Side-chain substitutions in a minibinder against an elasmobranch thiol reductase

The binder covered two neighbouring surfaces on gamma-interferon-inducible lysosomal thiol reductase from Elasmobranchii: a cluster of loops flanked by acidic residues, and an exposed pair of strands. The 65-residue minibinder laid its N-terminal tail among the loops and rested two helices on the strands.

Target sequence: MKLHVELTIVLFLWAVMGRCITAETRLRSPVQLSLFYETLCPDCRNFMNNELCPTWFRLEEAMNILLIPFGNAKEIQDGQNWQFHCQHGEGECQGNIIQACMIHYLKNATSYMPVICCMESASSPLTDAQSCLQVHAPTVLWDTIISCVNGSKGNELMHQNAQMTNELEPPHNYVPWILINGEHSEELQYHAENDLFSLVCNTYIGGGICDLSEDI

Starting binder: RYPAPAHPTAEEVWGLFEVYIDRHGEDLTGDELLETFTALVRAQYPDADLDPDALEARYWAWEAQ

This is the structural model for those sequences.
Amino acid sequence: MKLHVELTIVLFLWAVMGRCITAETRLRSPVQLSLFYETLCPDCRNFMNNELCPTWFRLEEAMNILLIPFGNAKEIQDGQNWQFHCQHGEGECQGNIIQACMIHYLKNATSYMPVICCMESASSPLTDAQSCLQVHAPTVLWDTIISCVNGSKGNELMHQNAQMTNELEPPHNYVPWILINGEHSEELQYHAENDLFSLVCNTYIGGGICDLSEDI
Amino acid sequence: RYPAPAHPTAEEVWGLFEVYIDRHGEDLTGDELLETFTALVRAQYPDADLDPDALEARYWAWEAQ
């Protein structure tokens, strides 16, 4: 009798603990959105302004963001360093490096998304880059970003973005190029470009804001 | 959507050359710039739209401005 009660209590506690662990794991699976883009491309800017930025500010808890500025740029190794050509001119190369440096020093989307969204919504992303940083992430100095852009760190970051872009499977054949949980398809691309909020909430398993939004 | 060419186009090759000229133009002659750059492109982009004669003609026309 005493042994049966003790064994029953242990099995019950083990079953309850197992369910809690499973529930927590599901609630901790944000949707990974990877965006391969270039900073002055009108289509990339339109996606960020109309879909990505508004959706992220509503659904931060449901999303992990990976931003890879490089897009349709080309690189060539020249000695120990990489040189870049960008489809929208030198200004796009500068914008790509600036945002790569911002992503590096701001570390996480909570910090860098307000800055990058500010830049992409501005009439002149390059001239507003400093003010966007100062308003949205004042703990990182503009001089830190500019030293990165003009130094070996920015060169290394852009080459890493080039490698990630060139290693895409399938290879990208346009920008913006969108991955949801590491997958690209024309169906996912179309949904992301036209209703990213619903795509994220339909993919996300975890409740919260997505449960409230599904009611409407 | 903005198309991504499968290989560097002639215009993209020229864009890379402009960057190369900016980096090495004080240290290399025009002939040296053309020879060494062509070798880099062939090594790193064997399928690039590279016509060495067209690149050279464009370089001398560009330099004359």

All structures here were predicted, and every verdict on binding was computed from them rather than measured. Each mutant was made from, and compared with, the best design so far, called the reference.

1. Change: E12T+L16M. In the binder's first helix, Glu12 had formed a salt bridge with target Lys74 and touched His85, while Leu16 lay against both and Ile76. Predicted effect on the binder's hold: neither tighter nor looser. Thr12 made little contact, while Met16 kept target Ile76 and His85 and added a backbone hydrogen bond to Gln83. Losses and gains may have cancelled, and neither substitution was kept.

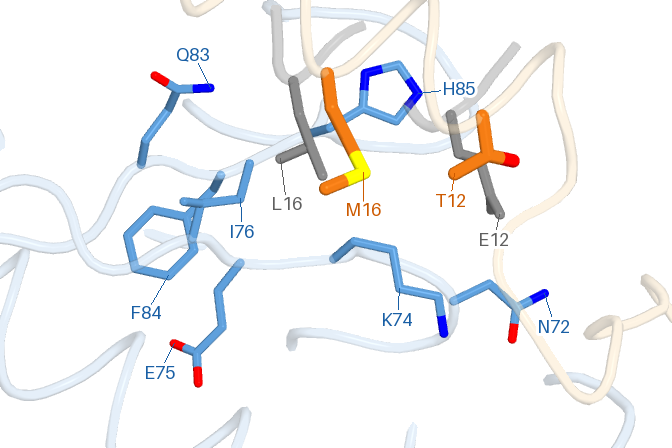
E12T+L16M near target Lys74, Ile76 and His85, with old side chains gray, new ones orange and target residues blue. These views use one predicted model apiece and draw its polar contacts as dashes; the description keeps to bonds found in a majority of the models.

2. E12D shortened the binder glutamate that touched target Lys74 and His85. With it in place, the binder was predicted to outperform the reference, and so replaced it. Asp12 still touched Lys74 but lacked the salt bridge. The contacts did not explain the gain, though they suggested that this bridge was dispensable.

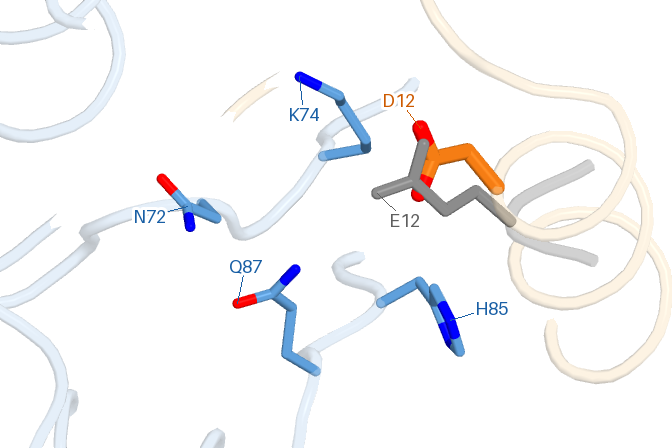
E12D beside target Lys74 and His85.

3. Consider R1K, in the tail, where binder Arg1 had leaned on target Tyr174 and formed salt bridges with Glu186 and Glu193. Relative to the reference, predicted affinity was neither raised nor lowered. Lys1 kept Tyr174 and the Glu193 bridge and reached target Gln189, so either positive side chain seemed to suit this acidic patch. Arg1 stayed.

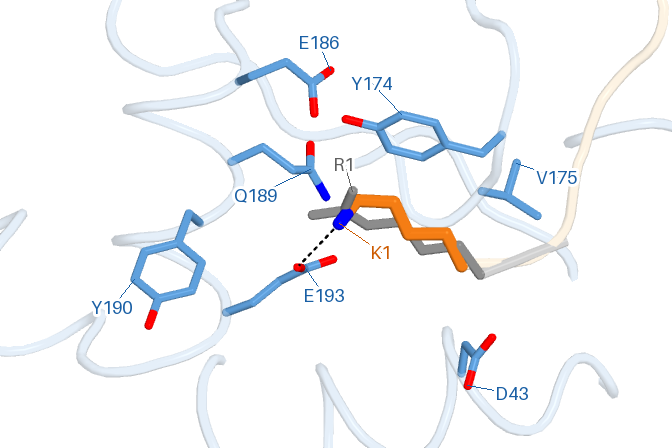
R1K near target Tyr174, Glu186 and Glu193.

4. Change: Y2E+Q44N. Binder Tyr2 had rested against target Cys41, Pro42 and His88, and Gln44, in the binder's second helix, against target Ile76 and Gln77. The modelled hold became neither tighter nor looser. Glu2 hydrogen-bonded to target Gln87 and His88 but approached the like-charged Glu38, while the shorter Asn44 lost a hydrogen bond to the Gln77 backbone. These effects possibly offset one another, and the pair was dropped.

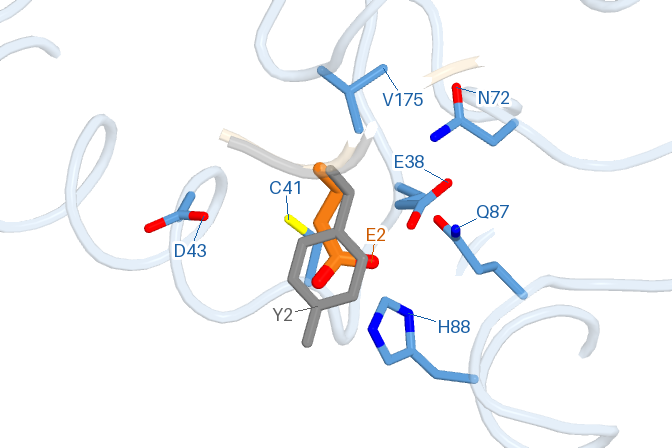
Y2E among target Glu38, Gln87 and His88.

5. V19P replaced a first-helix valine that touched target Gln83. With proline in place, the binder matched the reference in predicted binding. Pro19 preserved that contact, and binder Leu16 reached target Phe84. Proline usually strains a helix, but small gains elsewhere may have compensated. Val19 was retained.

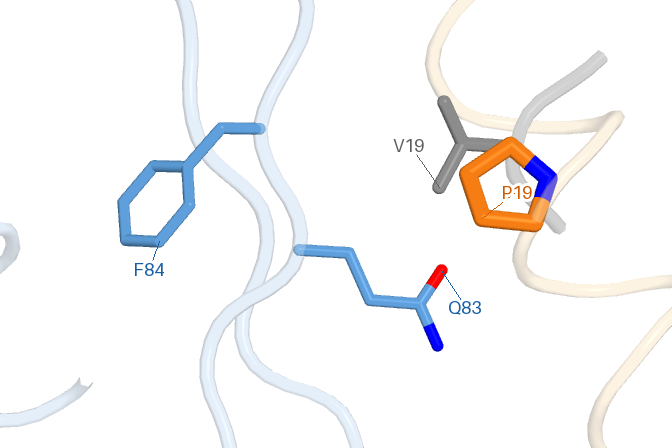
V19P beside target Gln83 and Phe84.

6. Consider D12P+Y20Q, at first-helix positions that had contacted target Lys74 and Asp78, respectively. Computed affinity fell far below that of the reference, and the pair was discarded. The mutant could not be placed reliably on the target. Proline may have distorted the helix, or the aromatic ring may have been needed, but neither substitution was tested alone.

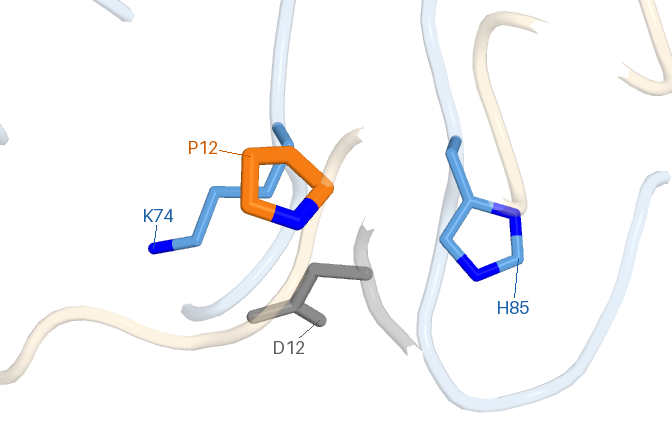
D12P overlaid on the reference pose, near target Lys74 and His85.

7. P5S replaced a tail proline that had no consistent contact with the target. With serine in place, the binder outperformed the reference in the prediction, and P5S was carried forward with E12D. The Ser5 backbone hydrogen-bonded to target Lys74. Removing the proline ring frees a backbone NH and loosens the chain, either of which could have allowed this bond.

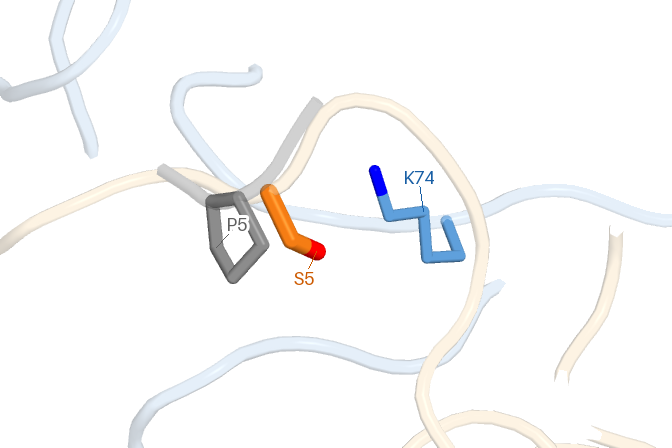
P5S beside target Lys74.

8. Change: P3L+G15H. The backbone of binder Pro3 had hydrogen-bonded to target Asn72, while Gly15, in the first helix, only grazed target His85. Predicted effect on the hold: much looser. Leu3 added a backbone bond to target Gln87 and His15 settled against His85, so the contacts did not account for the loss. A floppier tail or crowding at position 15 was conceivable. Neither substitution was kept.

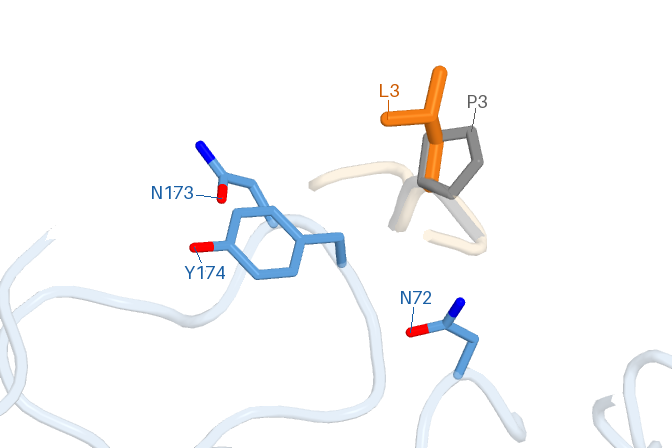
P3L near target Asn72, Asn173 and Tyr174.

9. L40F enlarged a second-helix leucine lying on target Ile76. With it in place, the binder was predicted to underperform the reference by a wide margin, so Leu40 stayed. Phe40 still met Ile76, but binder Tyr20 came away from target Asp78, and binder Gln44 lost its packing against target Gln77. The bulkier ring probably disturbed how the helices sat on the strands.

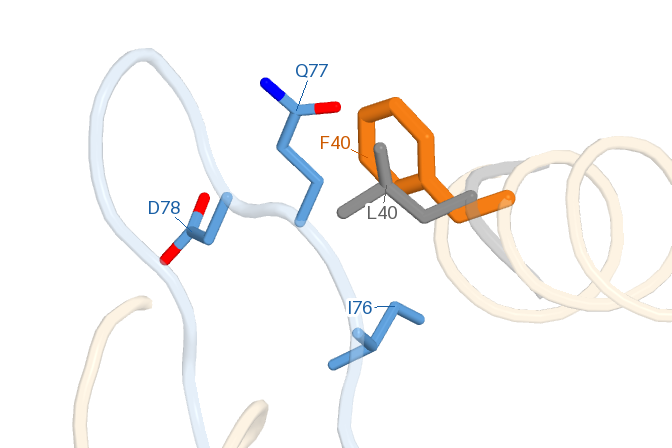
L40F beside target Ile76, Gln77 and Asp78.

10. Consider R1L, which removed the binder charge paired with target Glu186 and Glu193. Relative to the reference, expected affinity was lowered, and the substitution was dropped. Leu1 lay against target Tyr174 and Pro176 but could form no salt bridge. Since lysine had been tolerated, the missing positive charge was the likely cause.

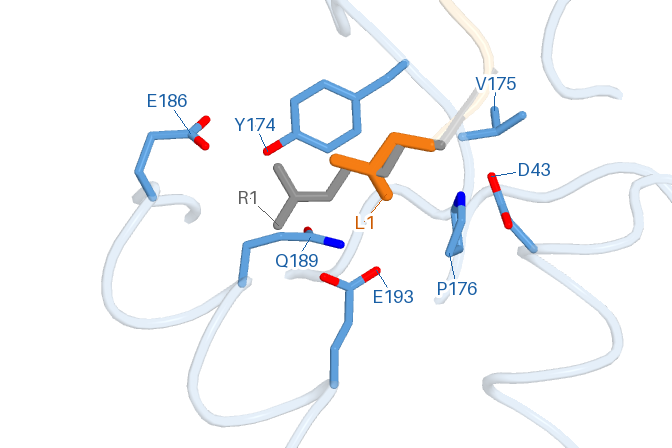
R1L near target Tyr174, Pro176, Glu186 and Glu193.

11. Change: R23E, reversing the charge of a first-helix arginine that rested on target Gln83. The computed hold was neither tighter nor looser. Glu23 only brushed target Asp78 and Gln83, suggesting that the arginine's contact had contributed little. The reference was unchanged.

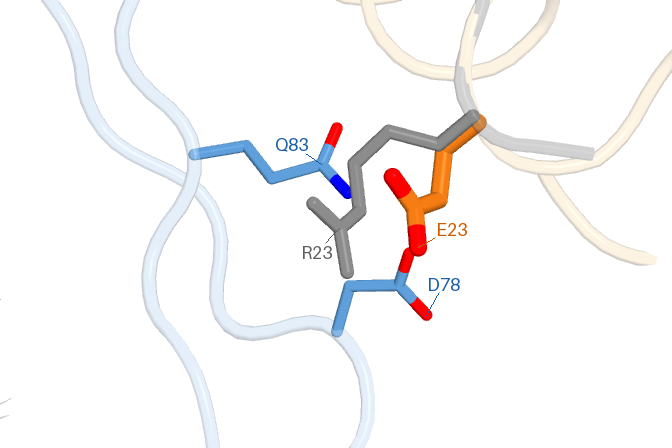
R23E near target Asp78 and Gln83.

12. V41E replaced a second-helix valine in marginal contact with target Ile76. With glutamate in place, the binder fell far short of the reference in predicted binding and was set aside. No dependable bound arrangement emerged. The valine may have supported the binder's hydrophobic core, where burying a charge would be costly.

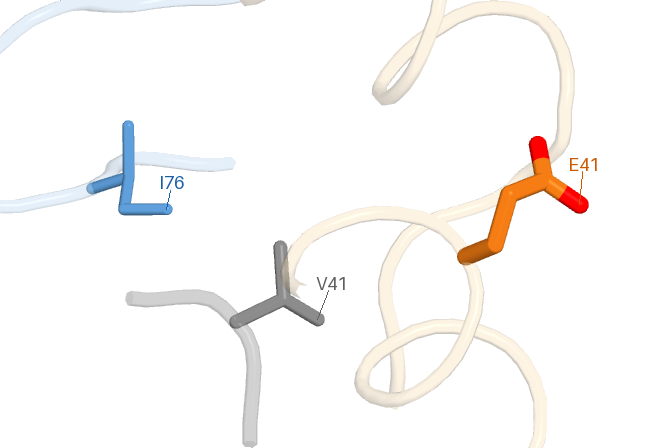
V41E overlaid on the reference pose, near target Ile76.

13. Consider Y2D+R23T. Binder Tyr2 had touched target Cys41, Gln87 and His88, and binder Arg23 had touched target Gln83. Predicted affinity was raised, and this mutant became the reference. Asp2 kept the backbone bonds to target Asn72 and Val175 and hydrogen-bonded to His88, despite the nearby acidic Glu38 and Asp43. Thr23 hydrogen-bonded to Gln83, and binder Leu16 gained target Phe84. Short polar side chains may have suited these polar partners, though neither substitution could be credited alone.

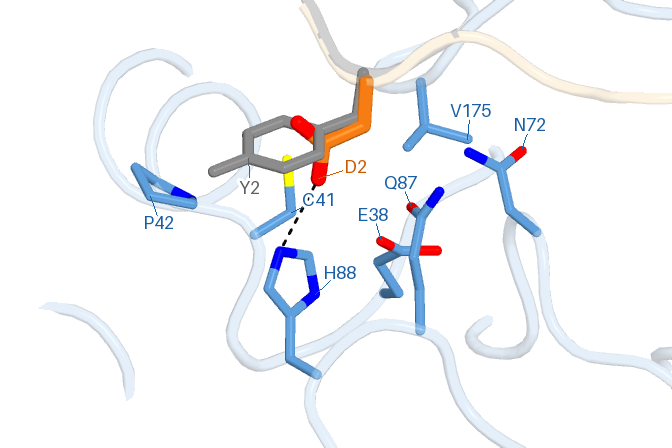
Y2D among target Glu38, Cys41, Asn72, His88 and Val175.

14. Change: L16Y+F37L. Binder Leu16 had nestled among target Lys74, Ile76, Phe84 and His85, while Phe37, in the second helix, scarcely reached Ile76. Modelled effect on the hold: much looser. Tyr16 added hydrogen bonds to the target backbone, but binder Val19 and His24 lost their packing against target Gln83 and Asp78. Tyrosine may have displaced the helix, or the smaller Leu37 may have weakened the core. The pair was rejected.

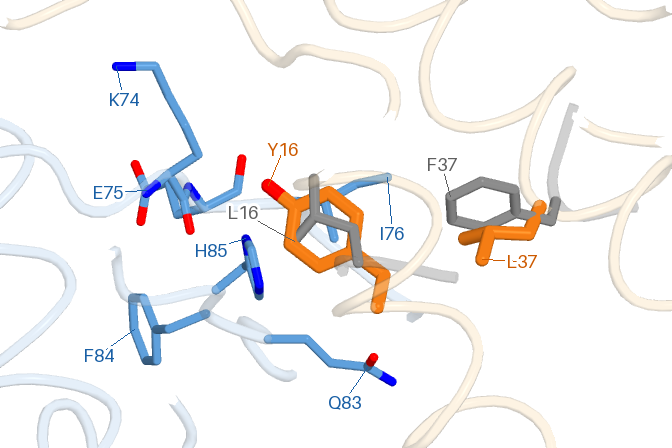
L16Y+F37L near target Lys74, Ile76, Phe84 and His85.

15. L16E put an acid in place of the same binder leucine, which contacted target Lys74, Ile76, Phe84 and His85. With it, the binder was predicted to underperform the reference severely, and Leu16 stayed. The mutant's position on the target was too uncertain to read contacts from. A carboxylate was probably ill suited to the nonpolar surface of Ile76 and Phe84.

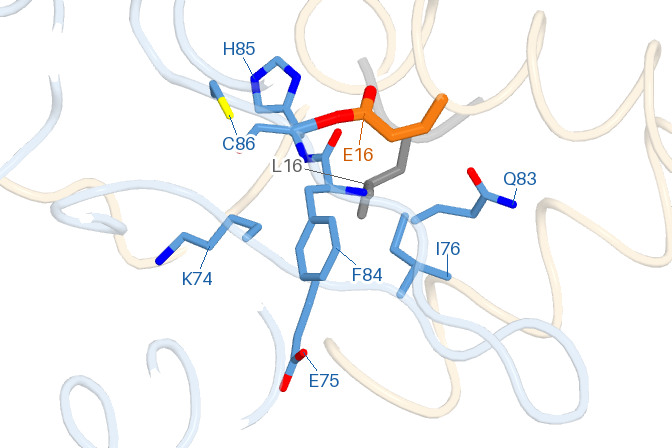
L16E near target Lys74, Ile76, Phe84 and His85.

The best design was mutant 13, which carried Y2D+P5S+E12D+R23T. It had a confidently modelled interface and was predicted to bind far better than the starting binder.

Final binder: RDPASAHPTAEDVWGLFEVYIDTHGEDLTGDELLETFTALVRAQYPDADLDPDALEARYWAWEAQ

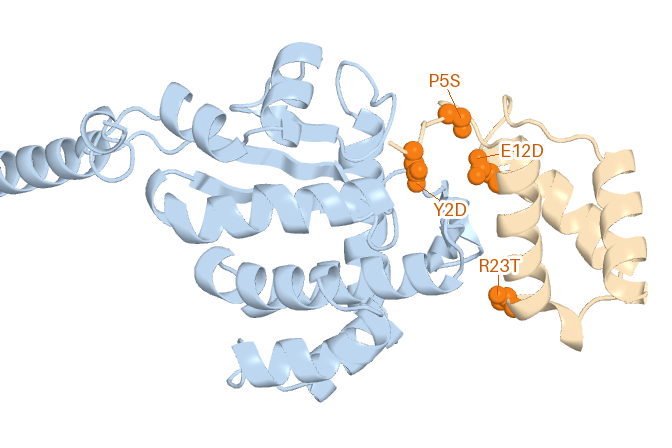
The final complex, with the target pale blue, the binder pale orange and the side chains of Y2D+P5S+E12D+R23T as orange spheres.

In the binder's tail, the predictions favored a positive residue at position 1, facing target Glu186 and Glu193, and a backbone able to hydrogen-bond to target Asn72, Lys74, Asn173 and Val175. Serine was preferred to proline at position 5. Aspartate at position 2, facing target His88, was favored together with threonine at helix position 23, facing target Gln83.

Along the strands, they favored aspartate at binder position 12 and moderately sized nonpolar side chains at 16, 40 and 41 around target Ile76. Binder Tyr20, His24, Gln44 and Tyr45 completed the interface against target Glu75, Gln77 and Asp78. The predictions argued against losing the charge at binder position 1, placing an acid at 16 or 41, or adding an aromatic ring at 40, and against the pairs D12P+Y20Q, P3L+G15H and L16Y+F37L, even where these added hydrogen bonds.